Researcher: The target is an EthD domain-containing protein: MIKVTVFYENEEGKSFDFDYYCNTHMPMVQERLTTFGMRYYNVEKGISDADPSAPPIYTAIGYLFFNDVDGVHEGFKTHGRELVGDVPNFTDISPKFLISELIA

The starting antibody Fv, numbered sequentially along each chain, is: VH: QITLKESGPTLVKPTQTLTLTCTFSGFSLSTPGVAVSWIRQPPGKALEWLASIFGSDRKSNNPSLKSRLTVTKDTSKNQVVLTMTNMDPVDTATYYCARRVKINKVFVGFDIWGQGTLVTVSS VL: DIQMTQSPSSLSTSVGDRVTITCRASQDVYELVAWYQQKPGKAPKLLIYAADELLSGVASRFSGSGSGTDFTFTISSLQPEDVATYFCQQAWVAPLTFGQGTKLEIK

Predicted starting complex, target first:
């Protein structure tokens, strides 16, 4: 199982629209990438740092779960312009990406 | 026909607060991905984005001016209001409101602009 | 903040010539680059979005290209009405930022 993690760092003055992300953006990502082996996705909203009185390091994290890495590369090659081009519609934050393998 | 028009004072003294109103027609802020934005241009200089406001109440402000800017909307009047505190001669510029849109899920930038209003800040 | 560095700052050329203006982003903007034309005393007019998409109603002599951090705006055959200042803009993340502009003149 391959996981694509999309990090949205908590930056002062930046906005994030969770309703759009959960109800418009991520459903579109699933629809476009299902034929490339995307199985499902998760969304997390940051609560706090490990210190509960400190703000979270990340405002949001998205997870995409794929059968294999080739599906990730081919899916984003085919649909990446549309999927990445939608990001400004829900956030001011520049995402960071990690492609990883689930080993445990 | 889509239009936006800026209104407000054209002369402001240093330290005063500027209030500009953008009145628009021919579109709705409730359309996903649509926003009204404020952009300024000092004479002979580059454009500077100030703020955007969406129908979802999402706001986005230029962090270099965040403490001085407030953007609000009145959807019943098709208006967006910019308030900018502690004006200085360096804030002299033409102030535009513009529509921000997406086409085919892609942000296209500012496709329709108001005519702009020159605001001069001097003693 | 993402800086947009535009080149050249001014350009003087002849009607019918090919015009090329470049714009470099200080980091990846995922092809979310717009190009504007601005005539004196007027608001900017959007010509190109998403690096290479021509806005409906814009003349076909205008085009854009590029990826990553390097973007190009082209007028295939300069017309007299194209005398203006041209700006690039990144539409990826706030603060949204513009190039300093290229003033285009006819010899």
């Amino acid at each position: 199982m391959i996981k694509v993690t999309v990090f949205y760092e908590n930056e002062e003055g930046k906005s994030f629209d969770f309703d759009y992300y959960c109800n418009t953006h991520m459903p579109m990502v699933q629809e476009r990438l299902t034929t490339f082996g995307m199985r499902y996705y998760n969304v997390e909203k940051g609560i706090s740092d490990a210190d509960p009185s400190a703000p979270p390091i990340y405002t949001a994290i998205g997870y995409l779960f794929f059968n294999d890495v080739d599906g990730v590369h081919e899916g984003f090659k085919t649909h990446g312009r549309e999927l990445v081009g939608d990001v400004p519609n829900f956030t001011d934050i520049s995402p960071k990406f990690l492609i990883s393998e689930l080993i445990a | 026909q889509i239009t936006l028009k800026e209104s407000g004072p054209t002369l402001v003294k240093p330290t005063q607060t500027l209030t500009l109103t953008c009145t628009f027609s021919g579109f709705s802020l409730s359309t996903p991905g649509v926003a009204v934005s404020w952009i300024r241009q000092p004479p002979g200089k580059a454009l500077e984005w100030l703020a955007s406001i969406f129908g979802s109440d999402r706001k986005s402000n230029n962090p270099s001016l965040k403490s001085r800017l407030t953007v609000t909307k009145d959807t019943s009047k098709n208006q967006v209001v910019l308030t900018m505190t502690n004006m200085d001669p360096v804030d002299t510029a033409t102030y535009y409101c513009a529509r921000r849109v997406k086409i085919n899920k892609v942000f296209v930038g500012f496709d329709i602009w108001g005519q702009g209003t020159l605001v001069t800040v001097s003693s | 903040d993402i800086q947009m560095t535009q080149s050249p700052s001014s350009l003087s050329t002849s009607v019918g010539d090919r015009v090329t203006i470049t714009c470099r982003a200080s980091q990846d903007v995922y092809e979310l680059v717009a190009w504007y034309q601005q005539k004196p005393g007027k608001a900017p007019k959007l010509l190109i979005y998403a690096a290479d998409e021509l806005l409906s109603g814009v003349a076909s002599r205008f085009s854009g290209s590029g990826s990553g951090t390097d973007f190009t705006f082209t007028i295939s055959s300069l017309q007299p009405e194209d005398v203006a200042t041209y700006f690039c803009q990144q539409a990826w993340v706030a603060p949204l930022t513009f190039g300093q502009g290229t003033k285009l003149e006819i010899k």

Modeller: All structures and binding outcomes here come from prediction rather than measurement.

Researcher: With H: and L: marking the heavy and light chains, and target residues unprefixed, what does H:Ser60Lys/L:Asp52Asn/L:Pro95Thr do?

Modeller: H:Ser60 hydrogen-bonds to Asp92, L:Asp52 forms a salt bridge with Arg81, and L:Pro95 has no steady target contact. Predicted binding is much weaker, so the starting design remains the parent. No reliable pose emerges, though disrupting both polar contacts could contribute.

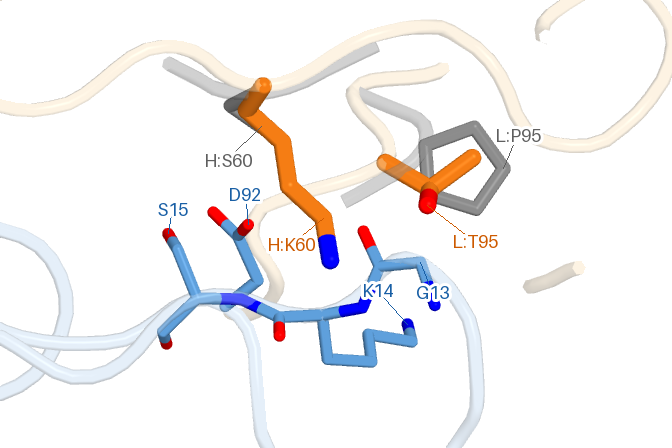
H:Ser60Lys/L:Pro95Thr overlaid on the parent's pose near Lys14, Ser15 and Asp92, with old side chains gray, new ones orange and target residues blue. Only one of the repeated predictions is pictured each time, with dashes for its possible hydrogen bonds; the text counts only contacts that most of the models share.

Researcher: What about H:Arg100His/H:Phe107Leu/L:Tyr30Val/L:Pro95Leu?

Modeller: H:Arg100 hydrogen-bonds to Pro88's backbone, H:Phe107 rests against Pro88, and L:Tyr30 against Val84. The variant is predicted to be strongly deleterious. Its placement is uncertain; smaller side chains may leave gaps, or losing L:Pro95 may reshape CDR-L3.

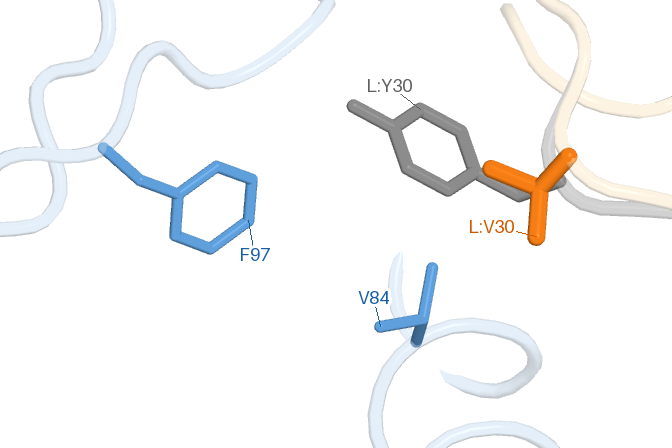
L:Tyr30Val overlaid on the parent's pose near Val84 and Phe97.

Researcher: And H:Gly33Asp?

Modeller: This CDR-H1 glycine grazes Asn89. Predicted binding is much stronger, making this the parent. The aspartate also only grazes Asn89, but H:Val106 now meets Arg81, while H:Phe107 gains Asn89 packing and a backbone hydrogen bond with Gly85. Some hydrogen bonds elsewhere disappear. The benefit may be indirect, through resettling CDR-H3.

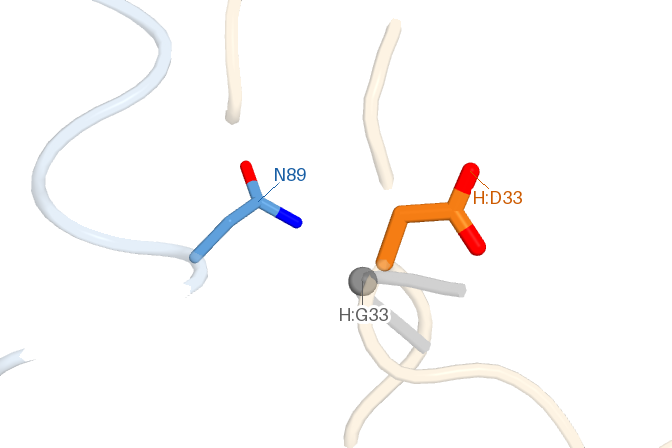
H:Gly33Asp beside Asn89.

Researcher: How does L:Leu32Phe fare?

Modeller: The CDR-L1 leucine lies against Gly85 and Pro88. The substitution is predicted to be neutral and is not kept. The ring trades Pro88 for Val84, and H:Phe107 loses its Gly85 bond, suggesting rearrangement without net gain.

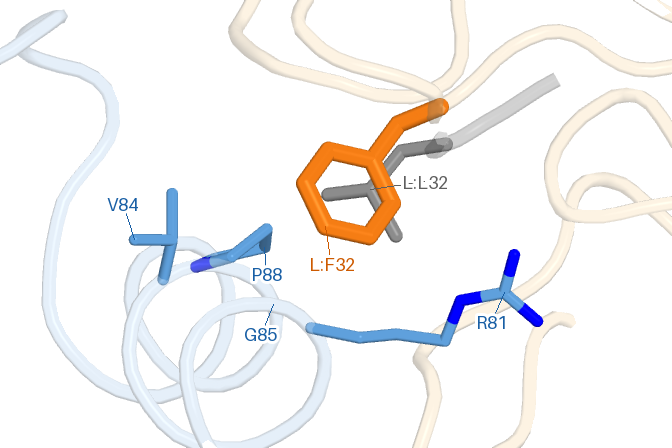
L:Leu32Phe with Arg81, Val84, Gly85 and Pro88.

Researcher: What happens with H:Pro32Val?

Modeller: This CDR-H1 proline contacts Tyr20, and its backbone hydrogen-bonds to Asn89. Predicted binding is far weaker. Valine keeps the Tyr20 contact but loses the bond, which alone may not explain so large a drop.

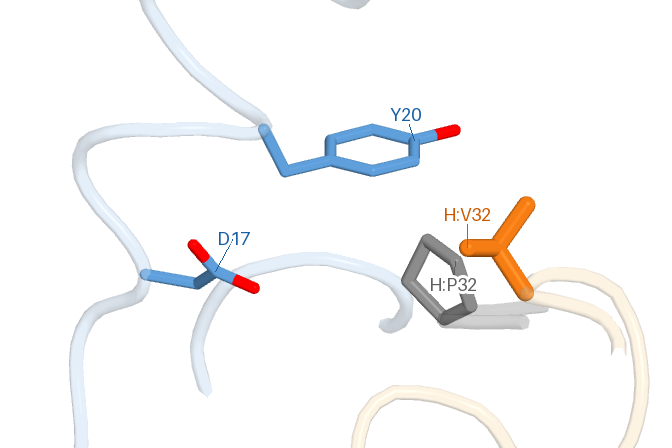
H:Pro32Val near Asp17 and Tyr20.

Researcher: And H:Pro32Ile/H:Lys105Ala/H:Phe107Thr?

Modeller: Besides that proline, this changes two CDR-H3 residues: H:Lys105 touches Glu82 near the like-charged Arg32, and H:Phe107 contacts Gly85, Pro88 and Asn89. The combination is predicted to be beneficial and becomes the parent. H:Ala105 fits against Met28 and Glu82 and bonds to Asn89 through its backbone, while H:Thr107 retains Gly85 and Pro88. H:Ile32, like valine, keeps Tyr20 without the Asn89 bond, so the CDR-H3 changes may compensate, though no substitution is isolated.

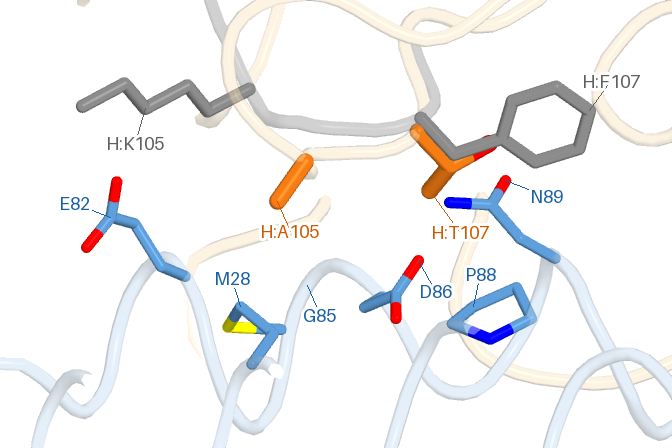
H:Lys105Ala/H:Phe107Thr with Met28, Glu82, Gly85, Pro88 and Asn89.

Researcher: What does H:Arg58Lys/H:Arg100Gln/H:Lys102Arg do?

Modeller: H:Arg58 in CDR-H2 pairs with Asp92 and hydrogen-bonds to Ser15 and the backbones of Pro88, Asn89 and Thr91. H:Arg100 brushes Pro88; H:Lys102 bonds to Tyr20 and touches Asn89. Predicted binding is much weaker, with no dependable pose. Lysine probably cannot reproduce the network of arginine's branched tip, but the other substitutions may also matter.

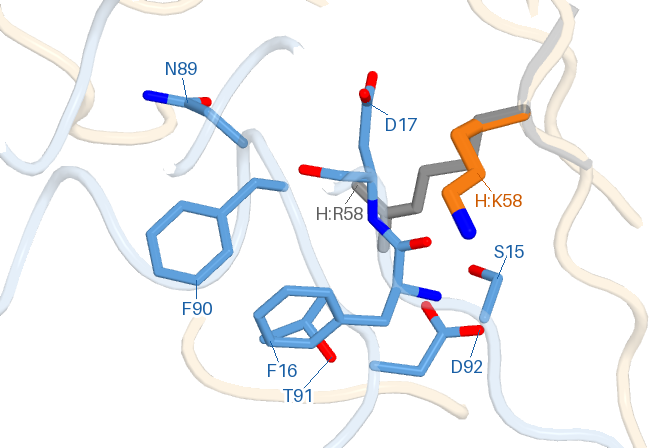
H:Arg58Lys overlaid on the parent's pose near Ser15, Asn89, Thr91 and Asp92.

Researcher: How about H:Val106Arg/H:Thr107Ser/L:Tyr30Val/L:Trp92Val?

Modeller: H:Val106 touches Arg81, H:Thr107 meets Gly85 and Pro88, and L:Tyr30 meets Val84. L:Trp92 in CDR-L3 covers Val84, Val87, Pro88 and Pro95. This set is predicted to be highly deleterious. The geometry is unresolved, but shrinking the aromatics could uncover that hydrophobic patch, and arginine could repel Arg81.

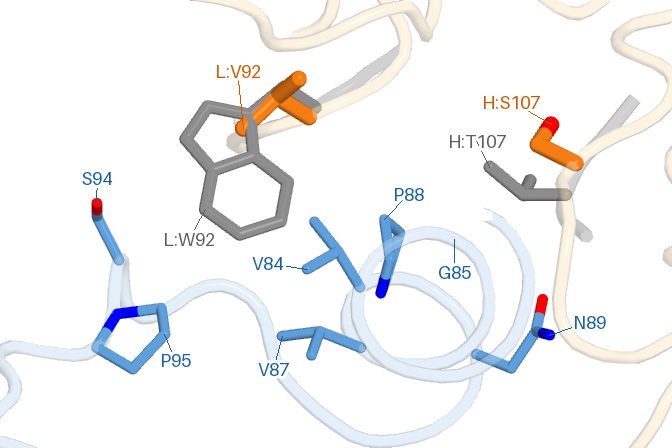
L:Trp92Val/H:Thr107Ser overlaid on the parent's pose near Val84, Gly85, Pro88 and Pro95.

Researcher: And L:Leu32Phe/L:Ala50Arg/L:Ala94Asp?

Modeller: L:Leu32 contacts Gly85 and Pro88, L:Ala50 skims Arg81, and L:Ala94 touches Asp92 while its backbone bonds to Lys14. Predicted binding is far weaker, without a convincing pose. Since phenylalanine alone is neutral in an earlier parent, suspicion falls on placing like charges beside Arg81 and Asp92.

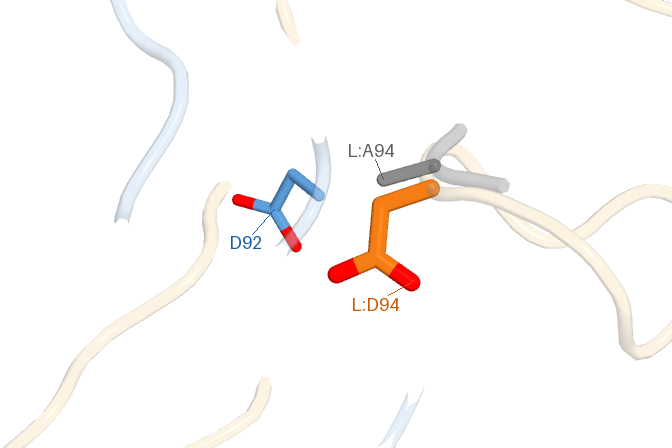
L:Ala94Asp overlaid on the parent's pose beside Asp92.

Researcher: What about H:Phe54Tyr/H:Arg100Glu/H:Asn104Asp/L:Leu32Trp?

Modeller: The heavy-chain contacts are faint: H:Phe54 with Pro88 and Asn89, H:Arg100 with Pro88, and H:Asn104 with Glu82. L:Leu32 sits on Gly85 and Pro88. Together the substitutions are predicted to be severely deleterious. No trustworthy pose shows why; the acids might repel Glu82 and Asp86, or tryptophan might crowd the helix.

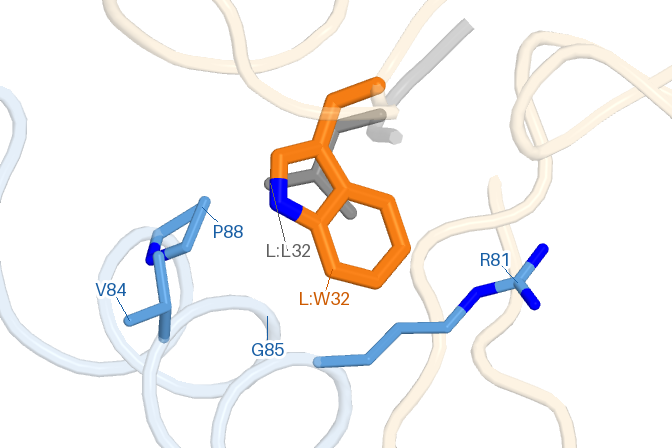
L:Leu32Trp with Arg81, Val84, Gly85 and Pro88.

Researcher: And L:Ala50Glu alone?

Modeller: This CDR-L2 alanine only just reaches Arg81. Predicted binding is much weaker, and the pose is uncertain. Although glutamate complements Arg81's charge, the position may lack room, which would also fit the arginine variant.

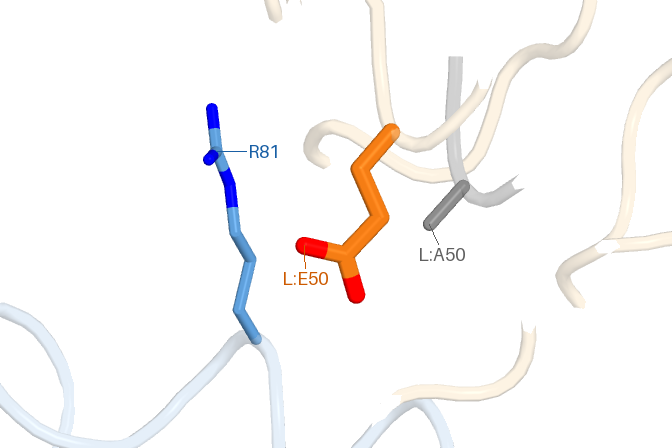
L:Ala50Glu beside Arg81.

Researcher: How does H:Ile32Thr/H:Lys59Ser/H:Val106Tyr/L:Trp92Met fare?

Modeller: H:Ile32 meets Tyr20, H:Lys59's backbone bonds to Ser15, H:Val106 meets Arg81, and L:Trp92 spans the hydrophobic patch. The variant is predicted to be strongly deleterious. It cannot be placed reliably; flexible methionine may be a poor replacement for the broad ring, among other possible causes.

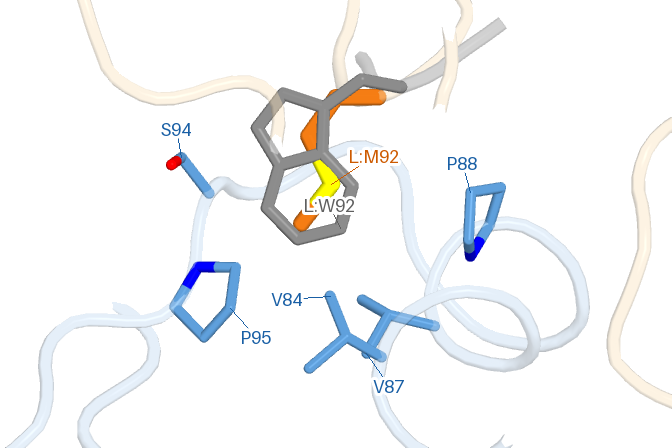
L:Trp92Met with Val84, Val87, Pro88 and Pro95.

Researcher: What happens with H:Arg58Asn/L:Trp92Ala/L:Ala94Arg?

Modeller: H:Arg58 holds the network around Ser15 and Asp92, L:Trp92 covers the hydrophobic patch, and L:Ala94 contacts Lys14 and Asp92. Predicted binding is far weaker. No clear pose forms, plausibly because a polar anchor and a hydrophobic anchor go together.

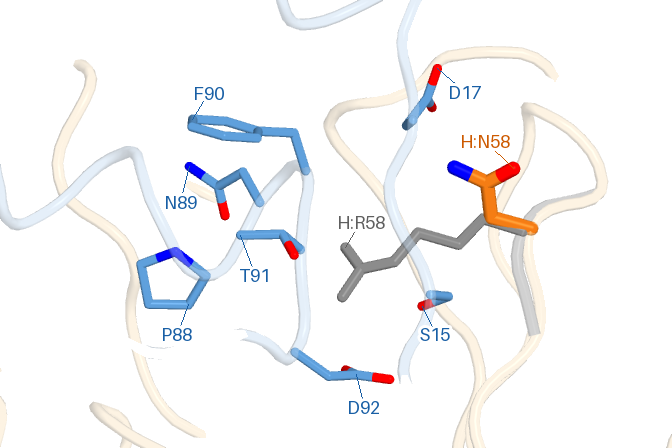
H:Arg58Asn overlaid on the parent's pose near Ser15, Pro88, Thr91 and Asp92.

Researcher: And H:Ala105Lys/L:Leu32Phe/L:Val93Ile/L:Leu96Phe?

Modeller: H:Ala105 contacts Met28, Glu82 and Asn89, L:Leu32 meets Gly85 and Pro88, and L:Val93 touches Ser94. L:Leu96 has no consistent target contact. Predicted binding is stronger, and this becomes the parent. L:Phe32 lies across Arg81, Val84 and Gly85, L:Ile93 adds Asp92, and L:Phe96 reaches Pro88. H:Lys105 returns beside Arg32, and H:Arg58 and H:Lys102 lose some hydrogen bonding. Broader packing may outweigh those costs, with L:Phe96 covering the proline that L:Phe32 leaves, but the credit belongs to the set.

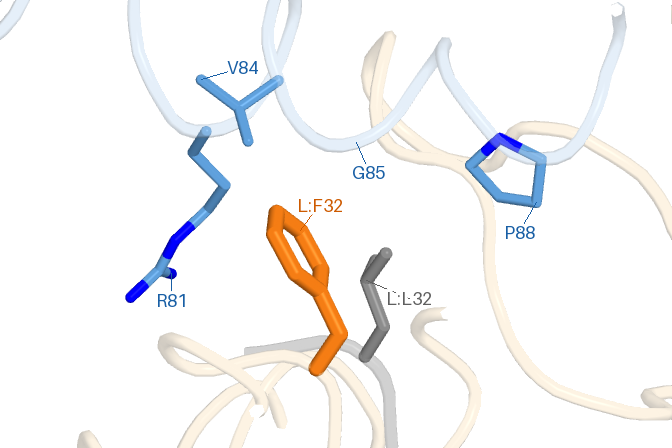
L:Leu32Phe with Arg81, Val84, Gly85 and Pro88.

Researcher: What does H:Phe54His do?

Modeller: This CDR-H2 ring lightly touches Pro88 and Asn89. The substitution is predicted to be neutral, so the parent stays. Histidine makes the same faint contacts, suggesting either ring fits. Elsewhere, L:Ile93 gains contact with the target's Ile93, while H:Asp33 loses contact with Tyr20.

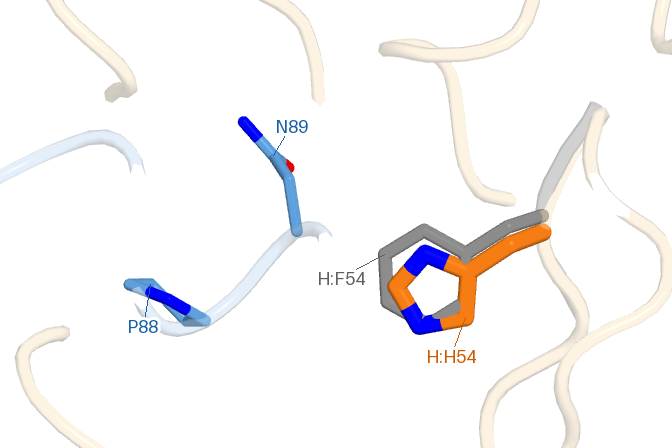
H:Phe54His beside Pro88 and Asn89.

Researcher: Which design is best overall?

Modeller: It carries H:Pro32Ile/H:Gly33Asp/H:Phe107Thr/L:Leu32Phe/L:Val93Ile/L:Leu96Phe, with a confidently modelled interface and much stronger predicted binding than the start: VH: QITLKESGPTLVKPTQTLTLTCTFSGFSLSTIDVAVSWIRQPPGKALEWLASIFGSDRKSNNPSLKSRLTVTKDTSKNQVVLTMTNMDPVDTATYYCARRVKINKVTVGFDIWGQGTLVTVSS VL: DIQMTQSPSSLSTSVGDRVTITCRASQDVYEFVAWYQQKPGKAPKLLIYAADELLSGVASRFSGSGSGTDFTFTISSLQPEDVATYFCQQAWIAPFTFGQGTKLEIK

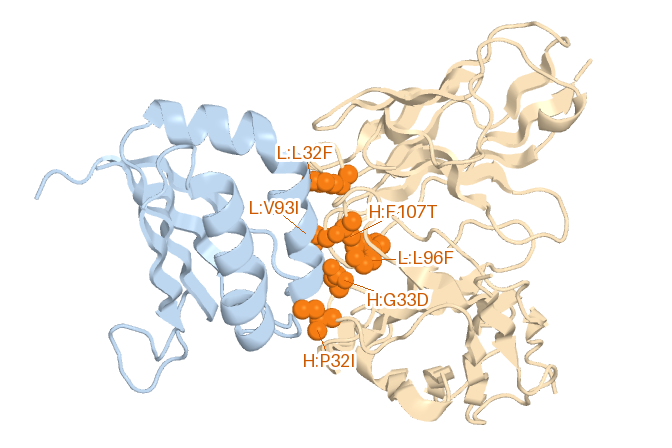
The final complex, with the target pale blue, the binder pale orange and side chains that differ from the start as orange spheres.

Researcher: What does this target want from a binder?

Modeller: The predictions favor aromatic cover over Val84, Gly85, Val87, Pro88 and Pro95, shared among L:Trp92, L:Phe32 and L:Phe96, with L:Ile93 alongside. They favor arginine at H:58 and serine at H:60 facing Asp92, H:Lys102 opposite Asp86, and the acids L:Glu31, L:Asp52 and L:Glu53 around Arg81. H:Ile32 packs against Tyr20 and Thr24, and small, polar H:Thr107 bonds to Gly85 and Asn89. H:Gly33Asp is the only substitution predicted to be beneficial on its own; most other preferences rest on contacts and combined changes.

The predictions argue against enlarging L:Ala50 or introducing H:Pro32Val alone and, less directly, against replacing H:Arg58, shrinking L:Trp92 or L:Tyr30, putting a charge at L:94, or losing L:Pro95 or H:Arg100.